The target was a UspA domain-containing protein.

Target sequence: MDGEGKVVVGVDGSDSSVEALRLAARLAPGLGARVHAVACWHFPEMYAGYIPPDFEAFETSAAKVLAQSVEKAFGPDVPETLTSELVRGPAPATLVEAAAGAAMLVVGRRGHGGFMGLHLGSVSTACVAHAECPVLVVHTKEDHHSNHHFRRGAAAKDAAKG

Starting minibinder sequence: EKKKERRKRVFRIPMNLIEELLKAVEKEKKEAKGLEALLRFPDGTYIYFEYDPENGKFSIEIVFGDKEEQEILSEEFEKAIEKFKEKLK

All structures and effects on binding described here were predicted by computer, not measured.

## Mutant 1: position 37

The starting design served as the first template. This mutant had serine in place of Ala37, a residue on the binder's first strand that only grazed the target's Leu136 and Val137.

The mutation was predicted to diminish binding and was dropped. The binder could no longer be placed reliably on the target, so no new contacts could be assigned. A hydroxyl group may have been costly beside these nonpolar residues.

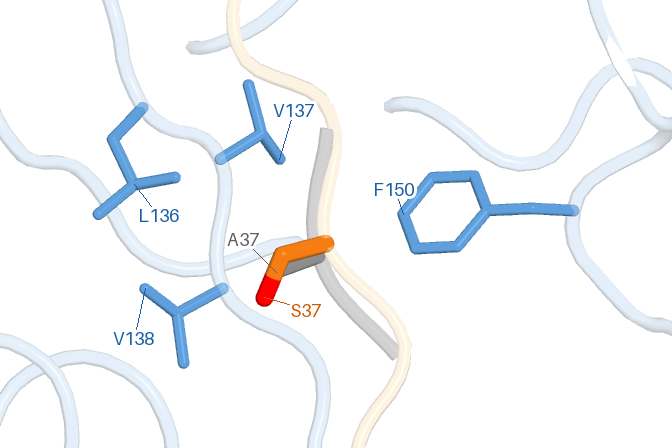
Serine (orange) in place of the binder's Ala37 (gray), with target residues Leu136, Val137, Val138 and Phe150 in blue. These views use one predicted model apiece and draw its polar contacts as dashes; the description keeps to bonds found in a majority of the models.

## Mutant 2: positions 20 and 38

Aspartate stood in place of Glu20, which rested against the target's Leu27 from the binder's first helix. Phenylalanine stood in place of Leu38, whose backbone was hydrogen-bonded to that of the target's Val137.

The predicted effect was neutral, and the template was kept. Phe38 preserved the backbone bond and added packing against the target's Val128 and Val137, while the shorter Asp20 only brushed its Arg26, Leu27 and Gly30. A gain may have offset a loss.

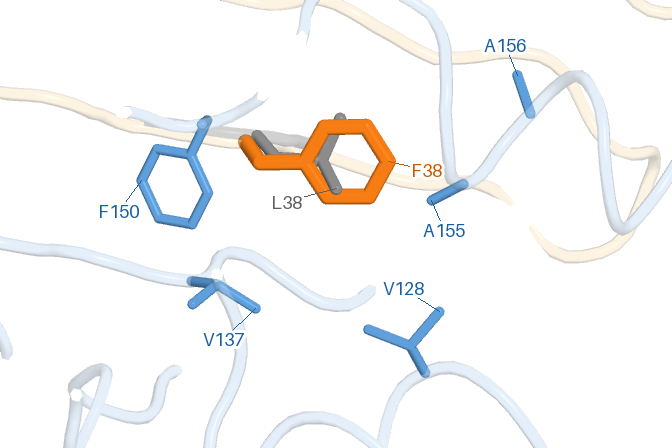
Phenylalanine in place of Leu38, near the target's Val128, Val137 and Phe150.

## Mutant 3: positions 23 and 61

The binder received leucine in place of Lys23 on the first helix and arginine in place of Glu61 on the third strand. Neither original residue had a lasting contact with the target.

The pair was expected neither to help nor to hurt, and was not retained. Leu23 scarcely reached the target's Arg26 and Arg61 found no stable partner, which probably left the interface much as it was.

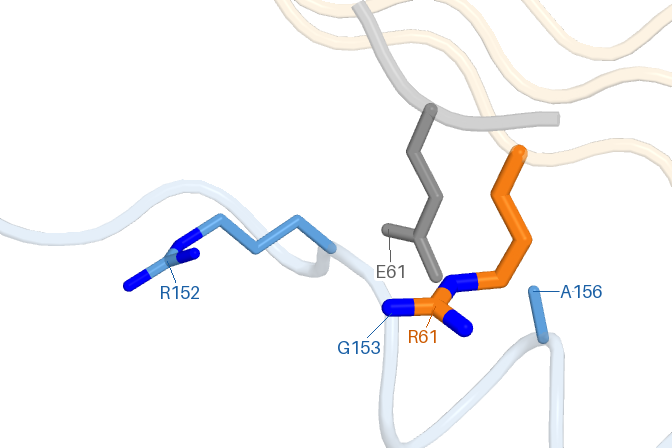
Arginine in place of Glu61, with the target's Arg152, Gly153 and Ala156.

## Mutant 4: positions 83 and 88

Both mutations lay on the binder's second helix, at sites that did not engage the target: glutamate in place of Lys83 and phenylalanine in place of Leu88.

Predicted binding was essentially unchanged, and the template stood. The new side chains were presumably too remote from the target for a reversed charge or an aromatic ring to matter.

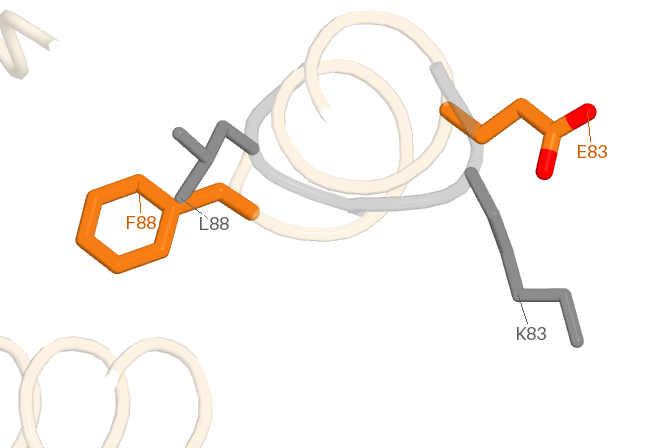
Glutamate in place of Lys83 and phenylalanine in place of Leu88, with no target residue near enough to show.

## Mutant 5: positions 36 and 40

The first strand carried threonine in place of Glu36 and methionine in place of Arg40. Glu36 had formed a salt bridge with the target's Arg109 and met its His139 through packing and a backbone hydrogen bond. Arg40 had lain against the target's Val128, hydrogen-bonded to that residue's backbone, and paired its own backbone with the target's Val135.

Together the mutations had little predicted effect, and neither was kept. Thr36 traded the salt bridge for packing against the target's Leu118, Met40 lost the hydrogen bond to Val128, and the binder's Gly34 gained a backbone hydrogen bond to the target's Thr140. The backbone pairing survived, which may explain the tolerance.

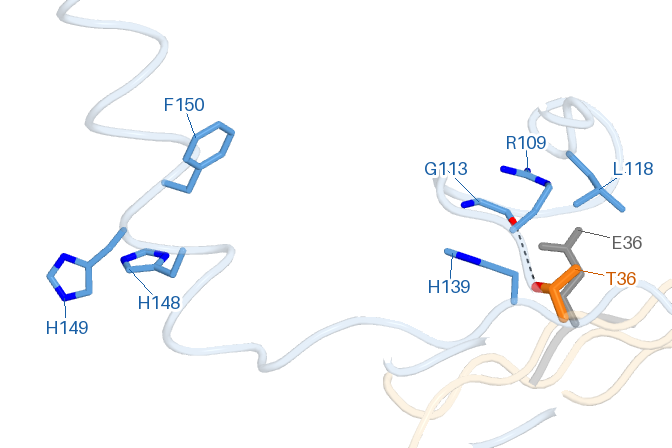
Threonine in place of Glu36, among the target's Arg109, Leu118 and His139.

## Mutant 6: position 50

Glutamine in place of Glu50 removed a charge from the binder's second strand, where the glutamate had no regular target partner.

No appreciable change in binding was predicted, so the template remained. Gln50 formed a hydrogen bond to the backbone of the target's Phe150. Such a bond to a loop may barely have repaid the loss of bonds to water.

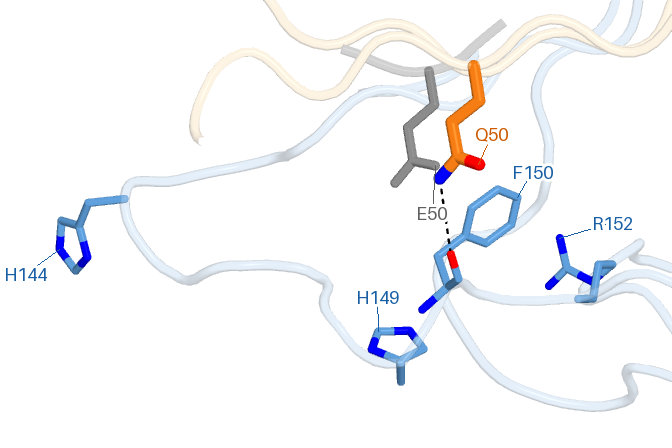
Glutamine in place of Glu50, beside the target's His149, Phe150 and Arg152.

## Mutant 7: position 33

A binder loop took arginine in place of Lys33, whose positive charge had sat close to the target's Arg22.

The predicted effect was negligible, and the mutation was set aside. Arg33 no longer stayed near Arg22 but made no persistent contact of its own, suggesting that the original repulsion had cost little.

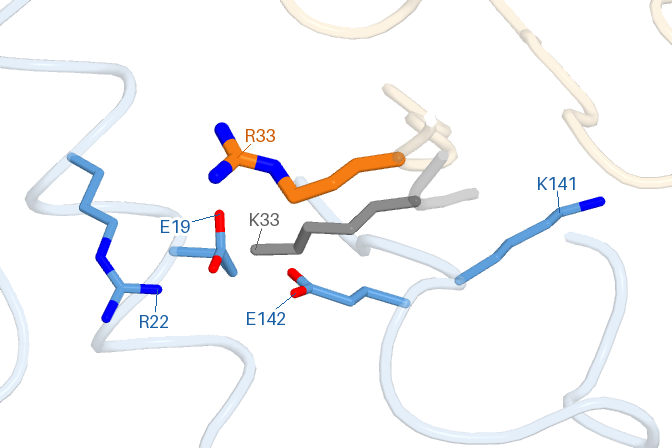
Arginine in place of Lys33, with the target's Glu19, Arg22, Lys141 and Glu142.

## Mutant 8: position 36

Threonine in place of Glu36 now appeared alone, removing the glutamate that bridged to the target's Arg109 and leaned on its His139.

Binding was predicted to stay about level, and the template was unchanged. Thr36 packed against the target's Leu118 instead and kept the backbone bond to His139. The salt bridge therefore seemed replaceable.

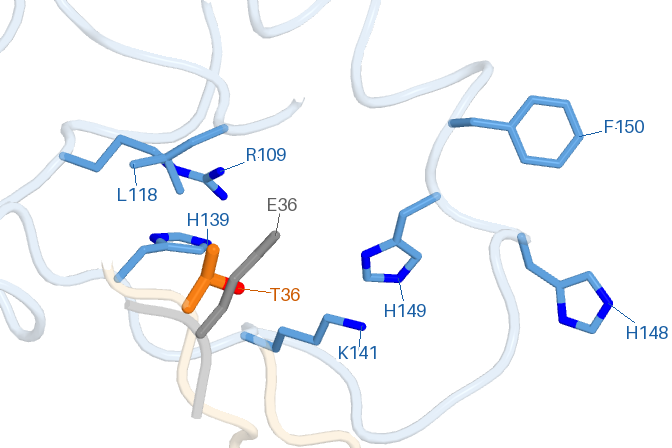
Threonine in place of Glu36, near the target's Arg109, Leu118, His139 and Phe150.

## Mutant 9: position 40

This mutant had valine in place of Arg40, the strand residue that packed against the target's Val128 and hydrogen-bonded to the backbones of both Val128 and Val135.

The mutation was predicted to boost binding, and the mutant became the template. Val40 kept the packing and the backbone pairing with Val135 but lost the hydrogen bond to Val128, so contacts alone did not explain the gain. Valine branches at its beta carbon and favors extended strands, and it may have steadied the paired backbone. That would fit the lack of benefit in mutant 5, which had flexible methionine here.

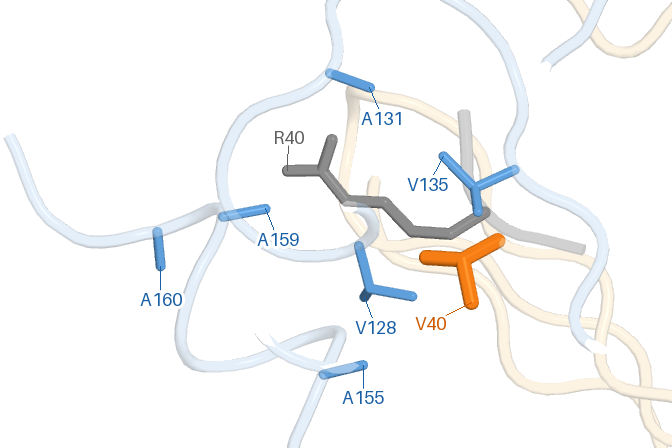
Valine in place of Arg40, with the target's Val128, Ala131 and Val135.

## Mutant 10: positions 16 and 17

The first helix received leucine in place of Asn16 and valine in place of Leu17. In the template, Asn16 only skimmed the target's Gly30 and Leu31, while Leu17 lay against its Leu31, Met104 and Pro134.

The predicted effect was strongly positive, and both mutations entered the template. The binder shifted, with Leu16 covering the target's Leu27, Gly30 and Leu31, and Val17 meeting its Leu27 and Leu136. The binder's Arg12 gained a hydrogen bond to the backbone of Gly30, and its Ile13 and Glu20 settled against the target's Leu31 and Arg26, respectively. Its Leu21 and Lys27 lost packing contacts.

A nonpolar residue at position 16 and a smaller one at 17 plausibly seated the helix better on this leucine-rich surface, but their contributions could not be separated.

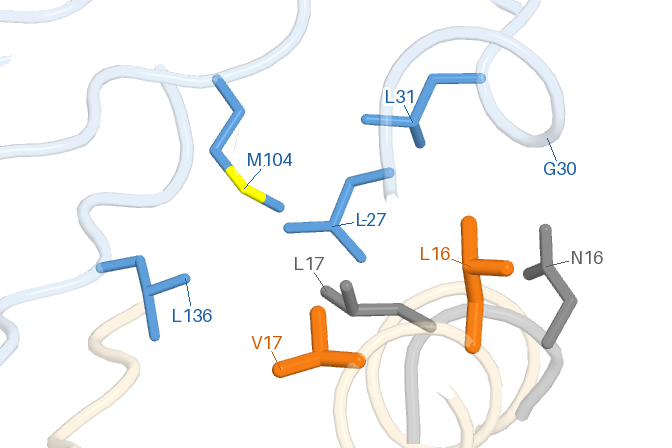
Leucine in place of Asn16 and valine in place of Leu17, with the old binder overlaid on the new pose beside the target's Leu27, Gly30, Leu31, Met104 and Leu136.

## Mutant 11: positions 39 and 48

Phenylalanine stood in place of both Leu39, which touched the target's Leu136 from the first strand, and Tyr48, which touched its Arg151 from the second.

The pair was expected to hurt binding severely and was discarded. Phe39 contacted the target's Met104, Pro134, Val135 and Leu136, and Phe48 its Phe150, while the binder's Glu50 gained a salt bridge to the target's Lys141. These added contacts did not account for the loss. The ring at position 39 may have crowded the paired strands, although the missing hydroxyl at 48 could also have mattered.

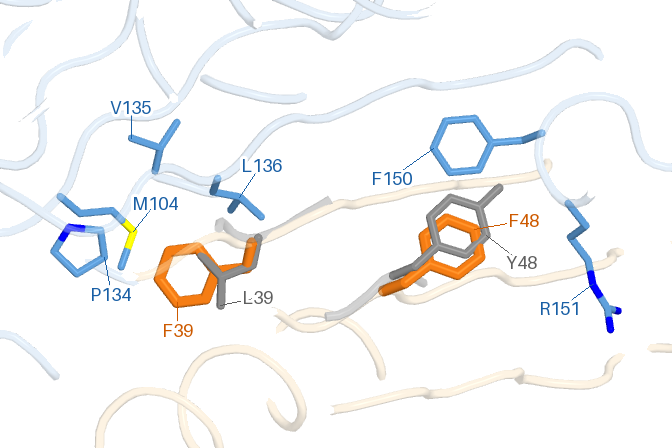
Phenylalanine in place of Leu39 and of Tyr48, with the target's Met104, Pro134, Leu136, Phe150 and Arg151.

## Mutant 12: positions 28 and 55

The mutations were arginine in place of Glu28 on the first helix and threonine in place of Asn55 in a loop. Neither template residue touched the target consistently.

Predicted binding hardly moved, and the template was retained. In a shifted pose, Arg28 packed against the target's Glu19 and formed a salt bridge with it, the binder's Leu38 reached the target's Leu120, and Thr55 stayed unengaged. The cost of shedding water may have cancelled the attraction between the charges.

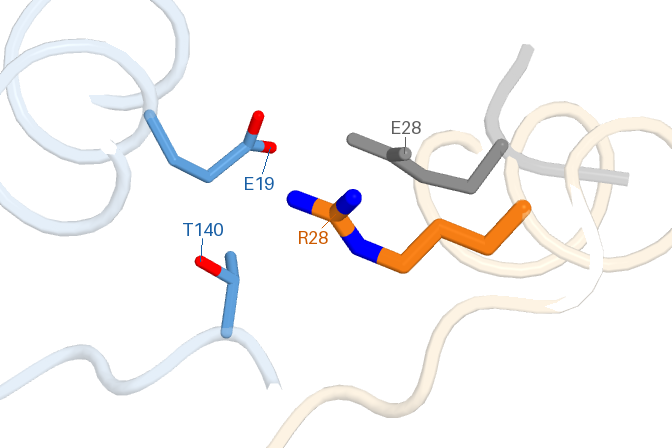
Arginine in place of Glu28, near the target's Glu19 and Thr140.

## Mutant 13: positions 20 and 39

This mutant combined arginine in place of Glu20 with methionine in place of Leu39. Glu20 had lain along the target's Arg26 and Leu27, forming a salt bridge with the former, and Leu39 had rested on the target's Leu136.

A large negative effect was predicted, and both mutations were rejected. Arg20 kept the packing and hydrogen-bonded to the backbone of Arg26, but the salt bridge was gone. Met39 touched the target's Met104 as well as Leu136. The binder moved, and its Arg12 lost the bond to the target's Gly30. Either the reversed charge or the longer side chain at 39 could have been responsible.

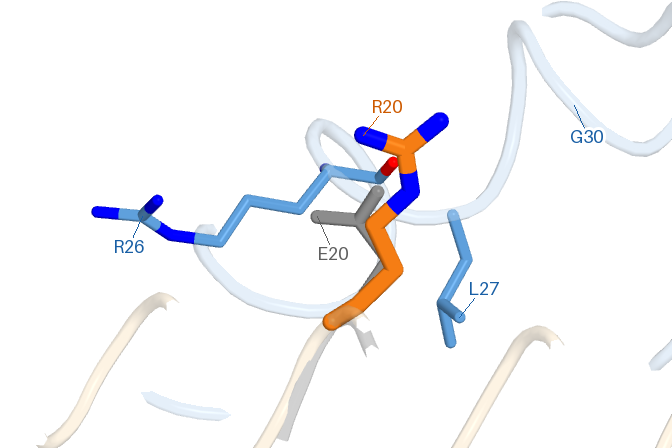
Arginine in place of Glu20, beside the target's Arg26, Leu27 and Gly30.

## Mutant 14: positions 11 and 28

Arginine in place of Glu28 returned, now with leucine in place of Phe11. Both old residues lay on the first helix without a stable target contact.

The combination was expected to help, and it became the template. Arg28 again bridged to the target's Glu19, although it also approached the target's Arg22, and the binder's Lys23 came near the target's Arg26. Leu11 made no lasting target contact. Since the same bridge had brought no net gain in mutant 12, Leu11 may have adjusted how the helix sat, but neither mutation was tested alone.

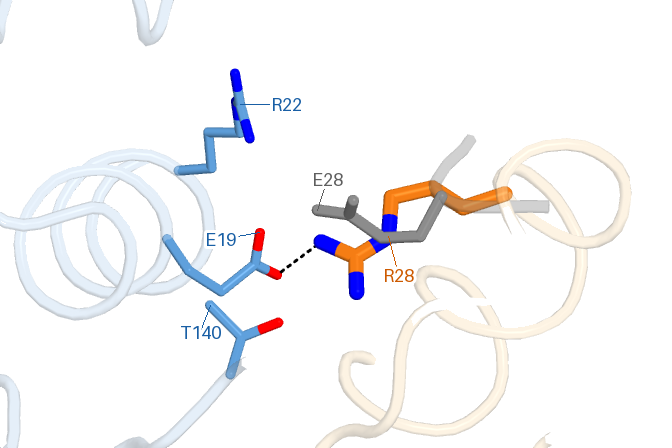
Arginine in place of Glu28, with the target's Glu19, Arg22 and Thr140.

## Mutant 15: positions 37 and 48

Arginine stood in place of both Ala37, which lightly touched the target's Leu136 and Val137, and Tyr48, which had no firm target contact in this template.

The mutations were predicted to diminish binding sharply and were not kept. Arg37 formed a salt bridge with the target's Glu19, packed against its Val138 and hydrogen-bonded to the backbone of its His139, while Arg48 found no partner. The pose changed, and the binder's Arg12, Ile13 and Leu16 lost contacts at the target's Gly30 and Leu31. Making room for Arg37 may have pried the helix away, though Arg48 could have contributed.

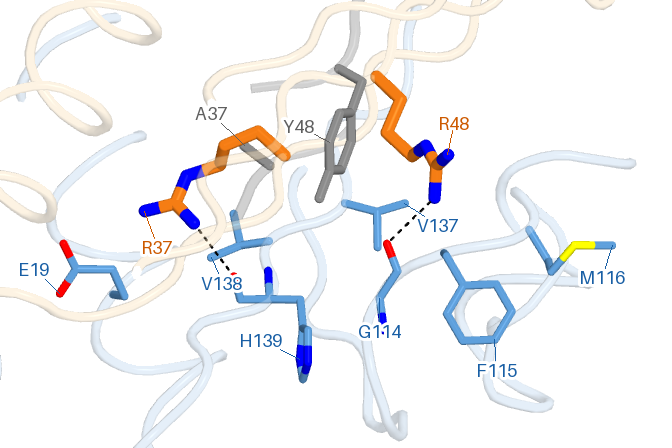
Arginine in place of Ala37 and of Tyr48, with the target's Glu19, Phe115, Val138 and His139.

## Mutant 16: positions 20 and 54

The binder had aspartate in place of Glu20, which touched the target's Leu27 and bridged to its Arg26, and lysine in place of Glu54, a loop residue with no settled target contact.

The predicted effect was neutral, leaving the template as it was. Asp20 kept the salt bridge and also touched the target's Leu23, Lys54 just reached the target's His144, and the binder's Leu16 lost contact with the target's Leu31. Either acidic side chain apparently sufficed at position 20.

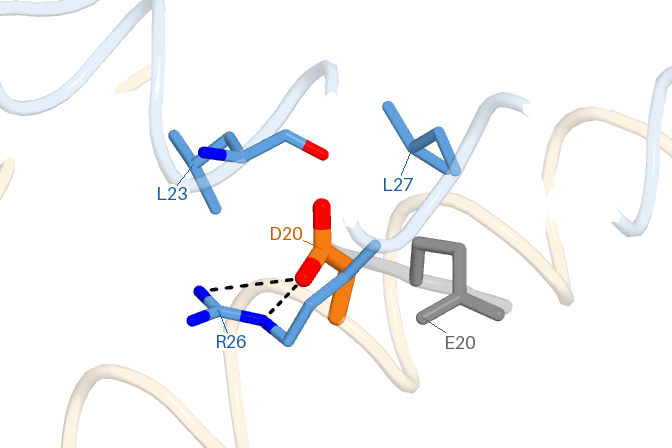
Aspartate in place of Glu20, beside the target's Leu23, Arg26 and Leu27.

## The resulting design

The best design was mutant 14, predicted to bind far better than the starting minibinder. It carried leucine in place of both Phe11 and Asn16, valine in place of both Leu17 and Arg40, and arginine in place of Glu28.

Final sequence: EKKKERRKRVLRIPMLVIEELLKAVEKRKKEAKGLEALLVFPDGTYIYFEYDPENGKFSIEIVFGDKEEQEILSEEFEKAIEKFKEKLK

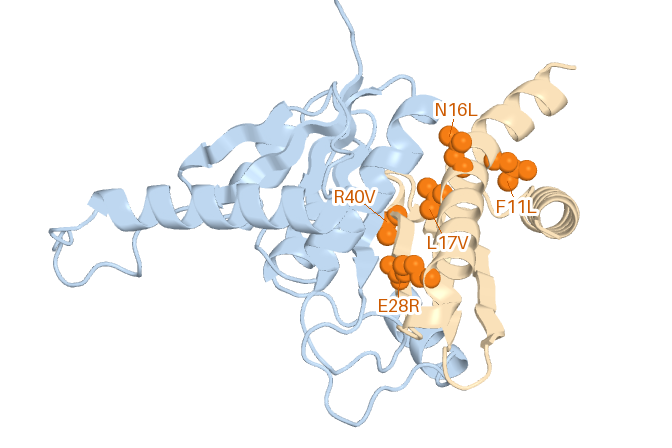
The final complex, with the target in pale blue, the binder in pale orange and the side chains that differ from the start as orange spheres.

## What the target favored

The predictions favored a binder strand whose positions 36, 38 and 40 paired by backbone with the target's His139, Val137 and Val135. Positions 36 and 38 tolerated other side chains, whereas 40 did best with valine. Alanine at 37 and leucine at 39 suited the sites in between, and the binder's Phe41 and Pro42 covered the target's Pro134.

On the first helix, the predictions favored aliphatic residues against the target's Leu27, Leu31 and Leu136, particularly Leu16 with Val17, supported by Ile13. An acidic residue at 20 complemented the target's Arg26. Arginine at 28, facing the target's Glu19, was favored only in combination with Leu11.

The predictions argued against serine at 37 and, on the evidence of paired mutations only, against arginine at 20, 37 or 48, phenylalanine at 39 or 48, and methionine at 39. Peripheral changes mostly did little, and extra contacts were no guarantee of better predicted binding, especially when the helix lost its hold around the target's Gly30 and Leu31.